Substitutions in a minibinder designed against SRP19

The starting design is a 94-residue helical minibinder that sits against its target mainly through its first helix, with a smaller contribution from its third. The target is the SRP19 subunit of the signal recognition particle from a Thermoplasmata archaeon. No binder described here has been made or tested, and all structures and binding effects are computed predictions.

Target sequence: MPDHLYVYPTYLERGASRQDGRRIPATLALENASHEEIEAAARRLGFTATDEPNKQYPRTAFDSAGRVKIQKPPSMPKTRVLRALAEEIRRGRGRSGKP

Starting design: SAERREARAAYAEFIFDNFEILRASANFSAFLKGEDGGLSAAELRRLIRENAKKIERARRLYERLKPFIGLSPEVEEALRRAERLREQAEERLQ

Structure prediction before any mutation:
Amino acid sequence: MPDHLYVYPTYLERGASRQDGRRIPATLALENASHEEIEAAARRLGFTATDEPNKQYPRTAFDSAGRVKIQKPPSMPKTRVLRALAEEIRRGRGRSGKP
Amino acid sequence: SAERREARAAYAEFIFDNFEILRASANFSAFLKGEDGGLSAAELRRLIRENAKKIERARRLYERLKPFIGLSPEVEEALRRAERLREQAEERLQ
């Protein structure tokens, strides 16, 4: 039985409150995180990841921007995955100069 | 099944190794650019030694896992880049 995690950009978004769906501390969060960045970071970290660009976060118009389905080890906490994704996206942005 | 549990455990170890490898690579990259990463030379030397072991383990785990998770050009490139950065950082510290 696969253990999977759907990751929406709002989970990682600095401009979103926790009530809006942010699931990591604002200090770790990113401005304008995209589903493409999430997929690429997940694959660099070694996850099996499927991009679902036409899916939306159910509770806000903010997240018209897709989601990524990640197959994760069952023993790995969801929050550890989300933090690692944000860190890896930020590192990738550092190479391109994005904030 | 026991075989599935073993694969899941190996997969978790592989992912955790990649977390640390990518983090170490960022530290090496910053060092090579002359940026203050907050690490002393001694701490960098320790990180280099630990990273070499993690890269070796990650490659062995990847070979075991490839039949189950498939080829990942992203992981292969990340591991090659990690090796280059570690070697460059080690050379500069000499």
């Amino acid at each position: 039985m696969p253990d999977h995690l759907y990751v929406y950009p709002t989970y990682l978004e600095r401009g979103a409150s926790r009530q809006d769906g942010r699931r990591i501390p604002a200090t770790l969060a990113l401005e304008n995180a995209s589903h493409e960045e999430i997929e690429a970071a997940a694959r660099r970290l070694g996850f099996t990841a499927t991009d679902e660009p036409n899916k939306q976060y159910p509770r806000t118009a903010f997240d018209s921007a897709g989601r990524v389905k990640i197959q994760k080890p069952p023993s790995m906490p969801k929050t550890r995955v989300l933090r690692a994704l944000a860190e890896e996206i930020r590192r990738g942005r550092g190479r391109s100069g994005k904030p | 099944s026991a075989e599935r549990r073993e694969a899941r455990a190996a997969y978790a170890e592989f992912i955790f190794d990649n977390f640390e490898i990518l983090r170490a690579s960022a530290n090496f990259s910053a060092f090579l650019k002359g940026e203050d990463g907050g690490l002393s030379a001694a701490e960098l030397r320790r990180l280099i030694r630990e990273n070499a072991k993690k890269i070796e383990r990650a490659r062995r785990l990847y070979e075991r896992l490839k039949p189950f998770i498939g080829l990942s050009p992203e992981v292969e490139e990340a591991l090659r880049r990690a090796e280059r950065l570690r070697e460059q950082a080690e050379e500069r510290l000499q």

On the first helix, binder R8, Y11 and A12 cover the target's K72, P73 and P74, and Y11 hydrogen-bonds to the backbone of target T48 and Q71. Binder I15, F16, F19 and L22 meet a largely nonpolar patch formed by target L45, G46, F47, M76 and A84, while binder N18 hydrogen-bonds to the L45 backbone. Binder R23 forms a salt bridge with target E87 and, like A26, lies near target R91. On the third helix, E74 rests against target R43 and R44, and R81 approaches target R95. This design is the initial lead, and each mutant is built from and compared with the current lead.

The first mutant changes R to L at position 81 and ranks worse. Leucine removes a positive charge from beside target R95 but makes only marginal contact there, and binder F19 loses touch with target F47 and M76. The loosening of that distant nonpolar contact may outweigh any relief of repulsion.

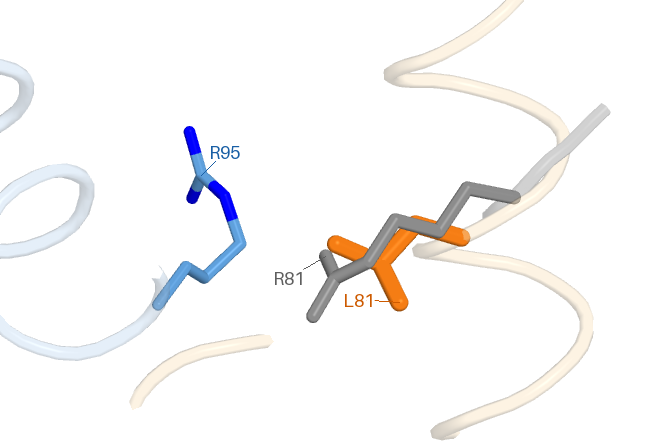
R to L at position 81 beside target R95, with the old side chain in gray, the new one in orange and target residues in blue. Only one of the repeated predictions is pictured each time, with dashes for its possible hydrogen bonds; only those that persist from model to model count as bonds in the text.

With F to W at position 19, predicted affinity is lower. Phenylalanine lies against target L45, F47, M76 and A84. Tryptophan keeps A84, reaches target R80 and hydrogen-bonds to target E87, but leaves the rest of the patch. The larger ring probably fits poorly, and the new bond does not compensate.

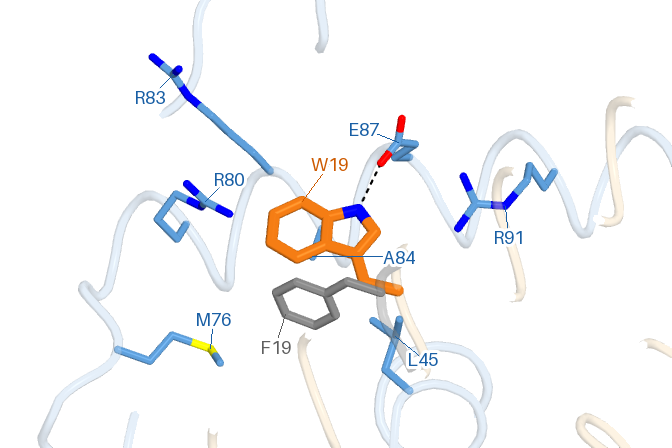
F to W at position 19, with target L45, M76, R80, A84 and E87.

Combining F to K at position 16, L to F at position 22 and R to S at position 23 gives a mutant that ranks far worse. The original residues touch target M76, L45 and E87, respectively, whereas the mutant cannot be placed reliably on the target. No single substitution can be assigned the loss.

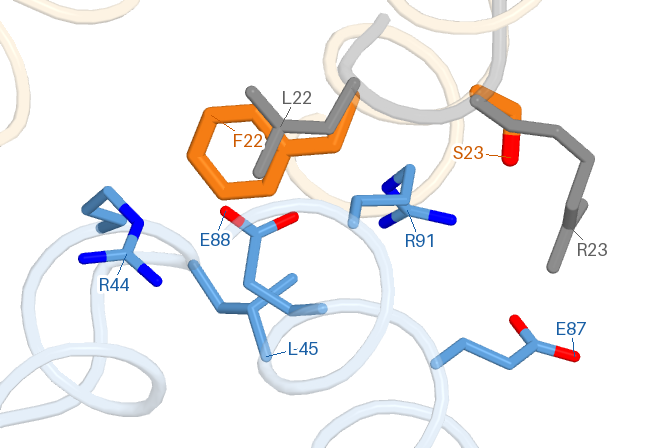
L to F at position 22 and R to S at position 23, overlaid on the earlier pose near target L45, E87 and R91.

For L to P at position 22, the predicted effect is strongly negative. Leucine's contact with target L45 gives way to an uncertain binding arrangement. Proline lacks a backbone amide hydrogen and tends to bend helices, so it plausibly disturbs the main binding helix as well as removing that contact.

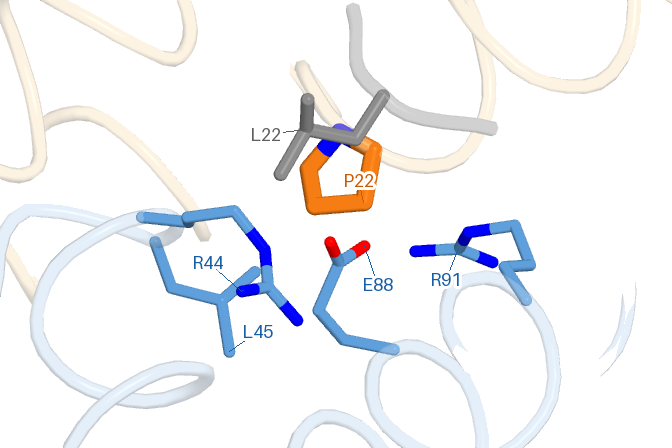
L to P at position 22, overlaid on the earlier pose near target R44, L45, E88 and R91.

A mutant with L to Q at position 22 is predicted to bind worse. Glutamine only grazes target L45, E88 and R91, although binder N18 gains a hydrogen bond to the backbone of target R44. A polar amide seems a poor replacement for leucine against the nonpolar side chain of L45.

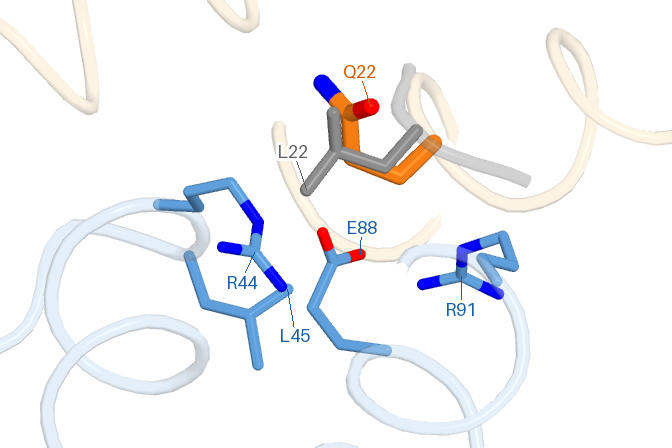
L to Q at position 22, with target R44, L45, E88 and R91.

Changing Y to F at position 11 makes the modelled interface deteriorate sharply. Tyrosine lies along target K72 and P73 and hydrogen-bonds to the backbone of target T48 and Q71. Phenylalanine lacks only the hydroxyl, yet the complex no longer has a dependable geometry. This suggests that a hydrogen-bonding group here helps fix the helix in place.

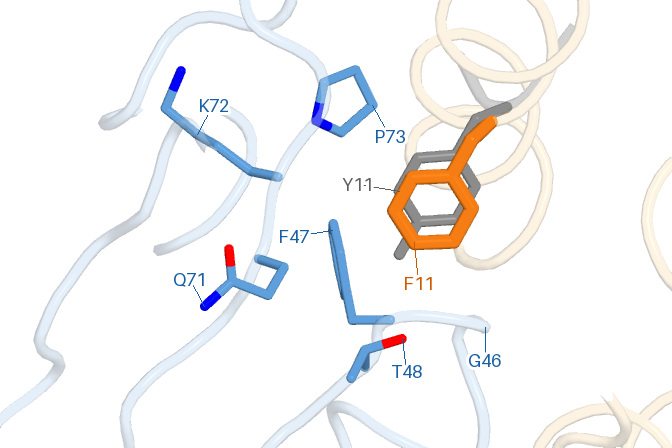
Y to F at position 11, overlaid on the earlier pose near target T48, Q71, K72 and P73.

With R to K at position 23, predicted affinity is higher, and the mutant becomes the current lead. Arginine pairs with target E87 but also sits close to the positive R91. Lysine gives up the salt bridge and only brushes R91, while binder L22 gains contact with target R44. Reduced repulsion and a better-seated leucine may together be worth more than the ion pair.

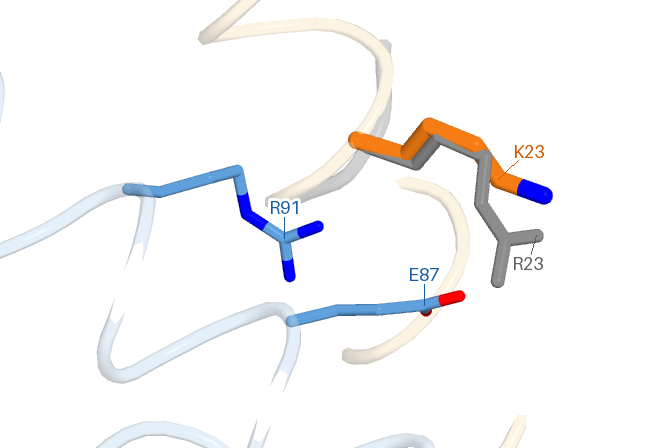
R to K at position 23, with target E87 and R91.

The substitution of E to H at position 74 ranks worse. Glutamate touches target R43 and R44, and histidine retains only R43. Although no salt bridge is modelled, a negative side chain probably suits these arginines better than a mostly neutral ring.

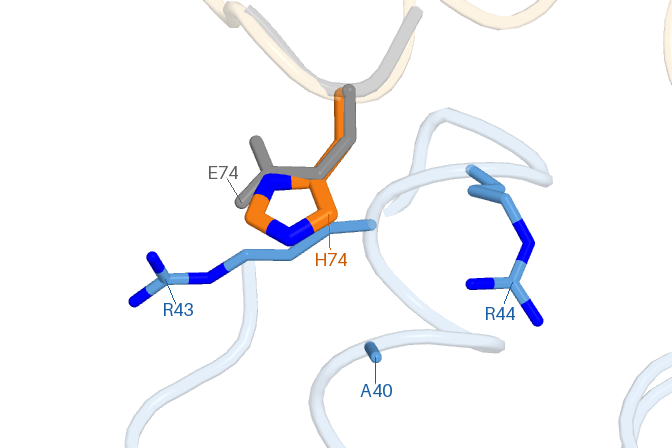
E to H at position 74, with target A40, R43 and R44.

Predicted affinity is much lower for N to H at position 18. Histidine still touches target L45, but its hydrogen bond goes to the backbone of target R44 instead of L45. Binder I15 also loses target P73, and binder L22 loses R44. The bulkier ring appears to shift the helix, at a cost on both sides of the substitution.

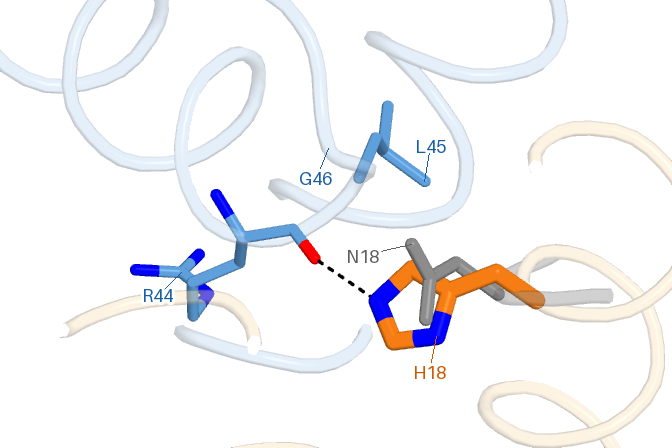
N to H at position 18, with target R44, L45 and G46.

Another mutant carries R to V at position 8, S to I at position 72 and A to E at position 78, and it is predicted to bind far worse. In the current lead, these binder residues only skim target M1, R43 and R44, respectively. The mutant has no well-defined placement. Such light contacts do not explain the loss, and the substitutions cannot be judged separately.

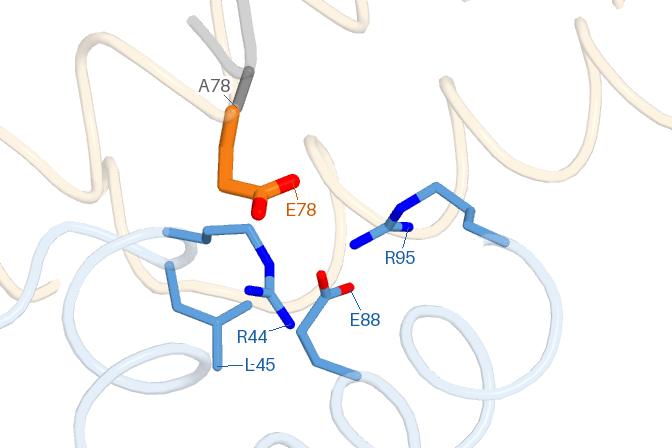
A to E at position 78, overlaid on the earlier pose near target R44, L45, E88 and R95.

For F to Y at position 19, the modelled interface improves, and this mutant takes over as the current lead, retaining K23. Tyrosine gives up target F47 and M76, keeps L45 and A84, and both touches and hydrogen-bonds to target E87. Tryptophan also reaches E87 but loses L45, so the advantage may lie in adding a polar contact without displacing the side chain from L45.

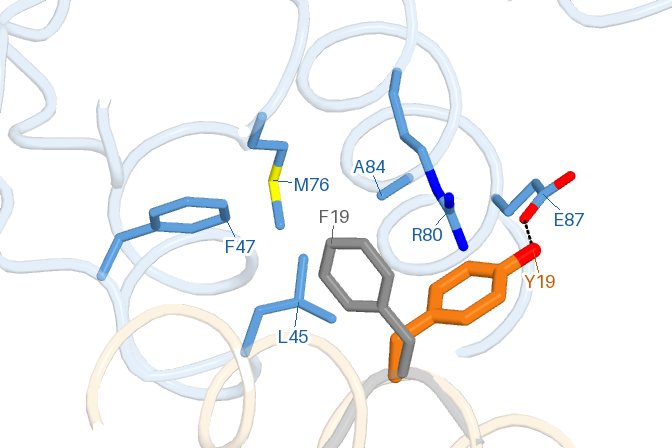
F to Y at position 19, with target L45, F47, M76, A84 and E87.

Together, R to Q at position 8, A to S at position 12 and A to V at position 78 have a positive predicted effect, and all three enter the current lead. Q8 settles against target P74, which arginine by this stage only skims. S12 preserves alanine's contact with target P73, and V78 firms up a faint contact with target R44, while binder Y11 loses one with target P2. A closer fit at both ends of the interface could account for the gain, but the share of each substitution is unknown.

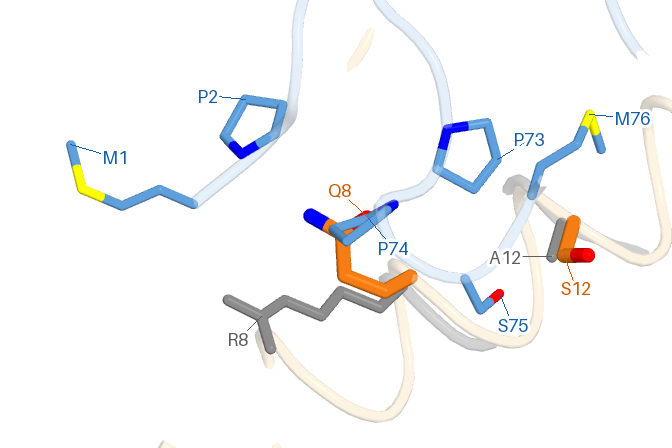
R to Q at position 8 and A to S at position 12, with target M1, P2, P73 and P74.

Changing E to A at position 91 leaves predicted affinity essentially unchanged, and the current lead keeps its glutamate. Neither side chain at this third-helix position makes lasting contact with the target, which is consistent with the neutral result.

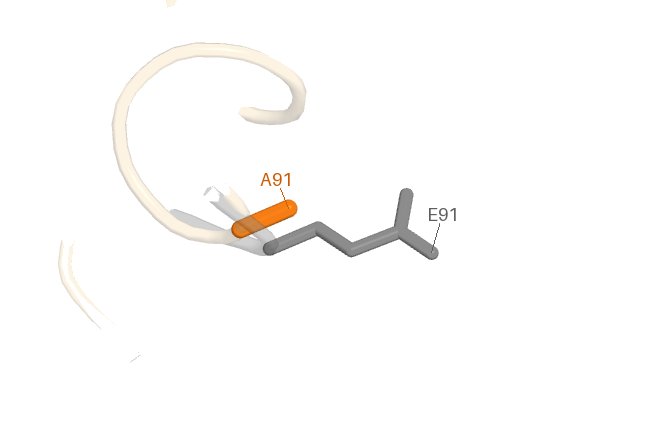
E to A at position 91 of the binder, with no target residue near enough to be drawn.

The mutant with L to Y at position 22 ranks far worse. In the current lead, leucine nestles among target R44, L45 and E88, but with tyrosine the binder's position becomes uncertain. The aromatic ring is probably too large for this space. Taken with proline and glutamine, the result points to a need for a medium-sized, helix-compatible aliphatic residue.

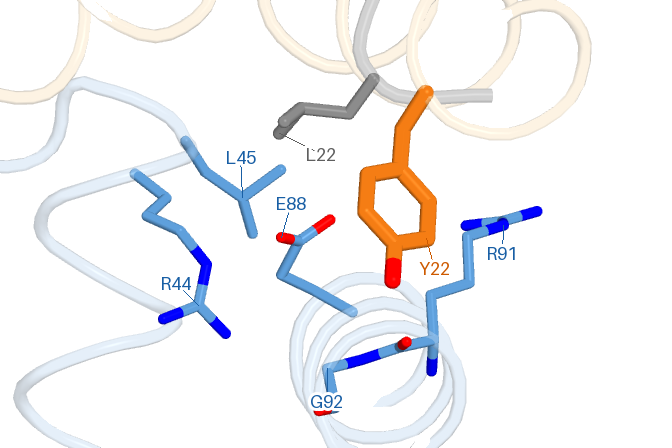
L to Y at position 22, with target R44, L45, E88 and R91.

With E to Y at position 74, the predicted effect is strongly negative. Both side chains touch target R43, but the mutant loses the hydrogen bond from binder Y11 to the target T48 backbone, and binder R81 moves away from target R95. As with histidine, a ring replaces a negative charge beside an arginine, and here the change seems to shift the binder as a whole.

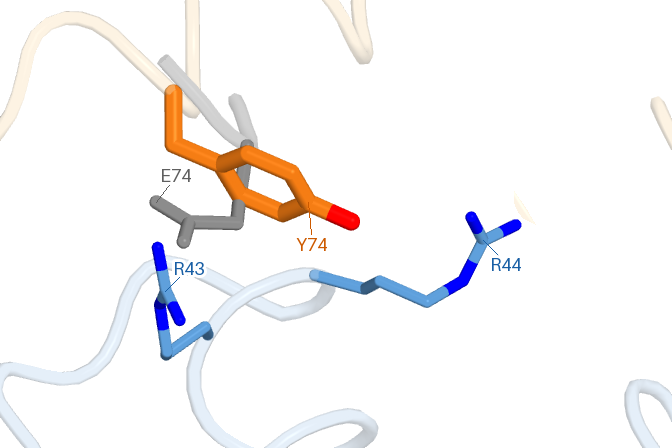
E to Y at position 74, with target R43 and R44.

A substitution of Y to A at position 19 ranks about the same as the current lead and is not carried forward. Alanine loses tyrosine's contacts with target A84 and E87, including the hydrogen bond, and only brushes target L45 and R91. The contacts do not explain this tolerance, which shows that neither the ring nor its bond is essential to the prediction.

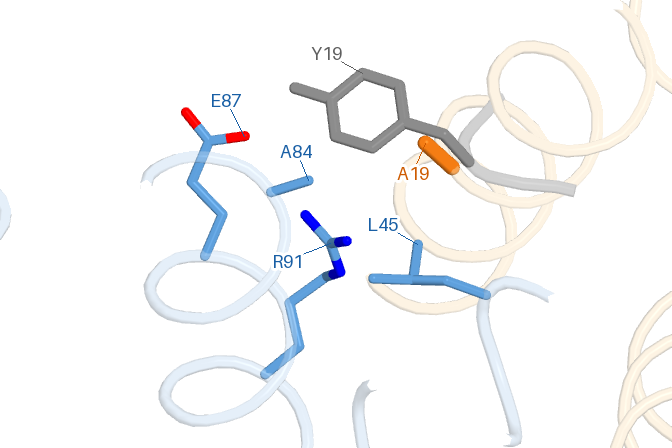
Y to A at position 19, with target L45, A84, E87 and R91.

For Y to D at position 19, predicted affinity is much lower. Tyrosine's contacts with target L45, A84 and E87 are replaced by a complex too uncertain to describe. Since alanine is tolerated, loss of the ring is an unlikely cause. More plausibly, aspartate puts a negative charge beside E87 and a nonpolar surface, while also favoring helices poorly.

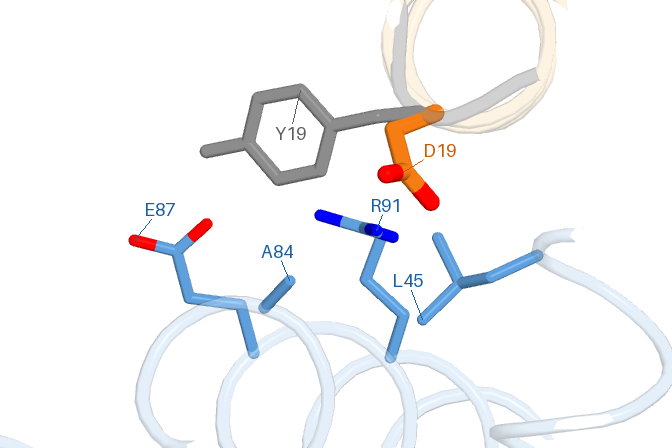
Y to D at position 19, overlaid on the earlier pose near target L45, A84, E87 and R91.

With Y to K at position 11, the mutant is predicted to bind about as well as the current lead, which keeps Y11. Lysine gives up the contacts with target Q71, K72 and P73 but still hydrogen-bonds to target T48. Set against phenylalanine, this suggests that a hydrogen-bond donor reaching T48 matters more than an aromatic ring.

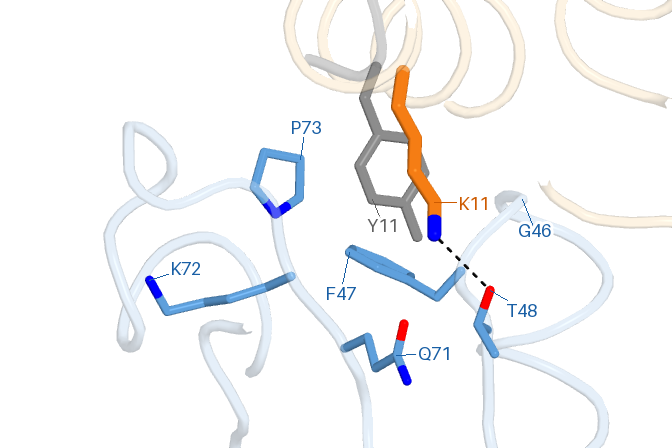
Y to K at position 11, with target T48, Q71, K72 and P73.

The best design overall carries R to Q at position 8, A to S at position 12, F to Y at position 19, R to K at position 23 and A to V at position 78. It is predicted to bind far better than the starting design, and its interface is modelled with confidence.

Final design: SAERREAQAAYSEFIFDNYEILKASANFSAFLKGEDGGLSAAELRRLIRENAKKIERARRLYERLKPFIGLSPEVEEVLRRAERLREQAEERLQ

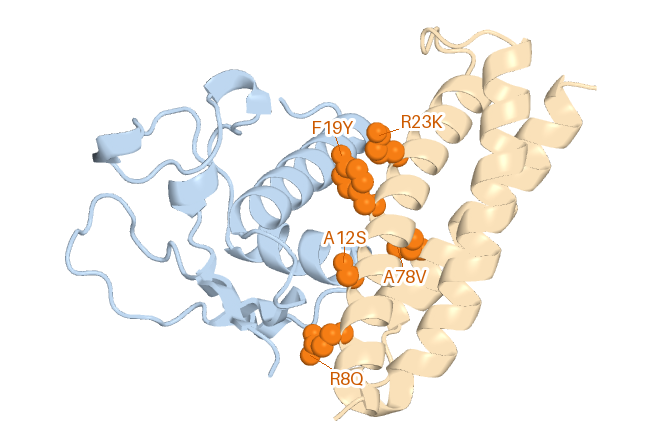
The final complex, with the target in pale blue, the binder in pale orange and side chains that differ from the start as orange spheres.

For this target, the predictions favor a helix laid across L45, G46, F47 and P73 and held by hydrogen bonds to the target backbone. Binder position 11 needs a long donor that reaches target T48, either tyrosine or lysine. Position 18 favors asparagine bonded to the target L45 backbone, and position 22 favors leucine among target R44, L45 and E88. Binder F14 and I15 add nonpolar contacts, though neither is varied here. At position 19, tyrosine is preferred to phenylalanine and alanine does about as well as tyrosine, while lysine is preferred to arginine at position 23. On the third helix, the predictions favor glutamate at position 74 beside target R43, and arginine over leucine at position 81 despite the nearby target R95. Binder Q8, S12 and V78 are supported only as a set. The choices they disfavor are phenylalanine at position 11, histidine at 18, tryptophan or aspartate at 19, proline, glutamine or tyrosine at 22, and histidine or tyrosine at 74.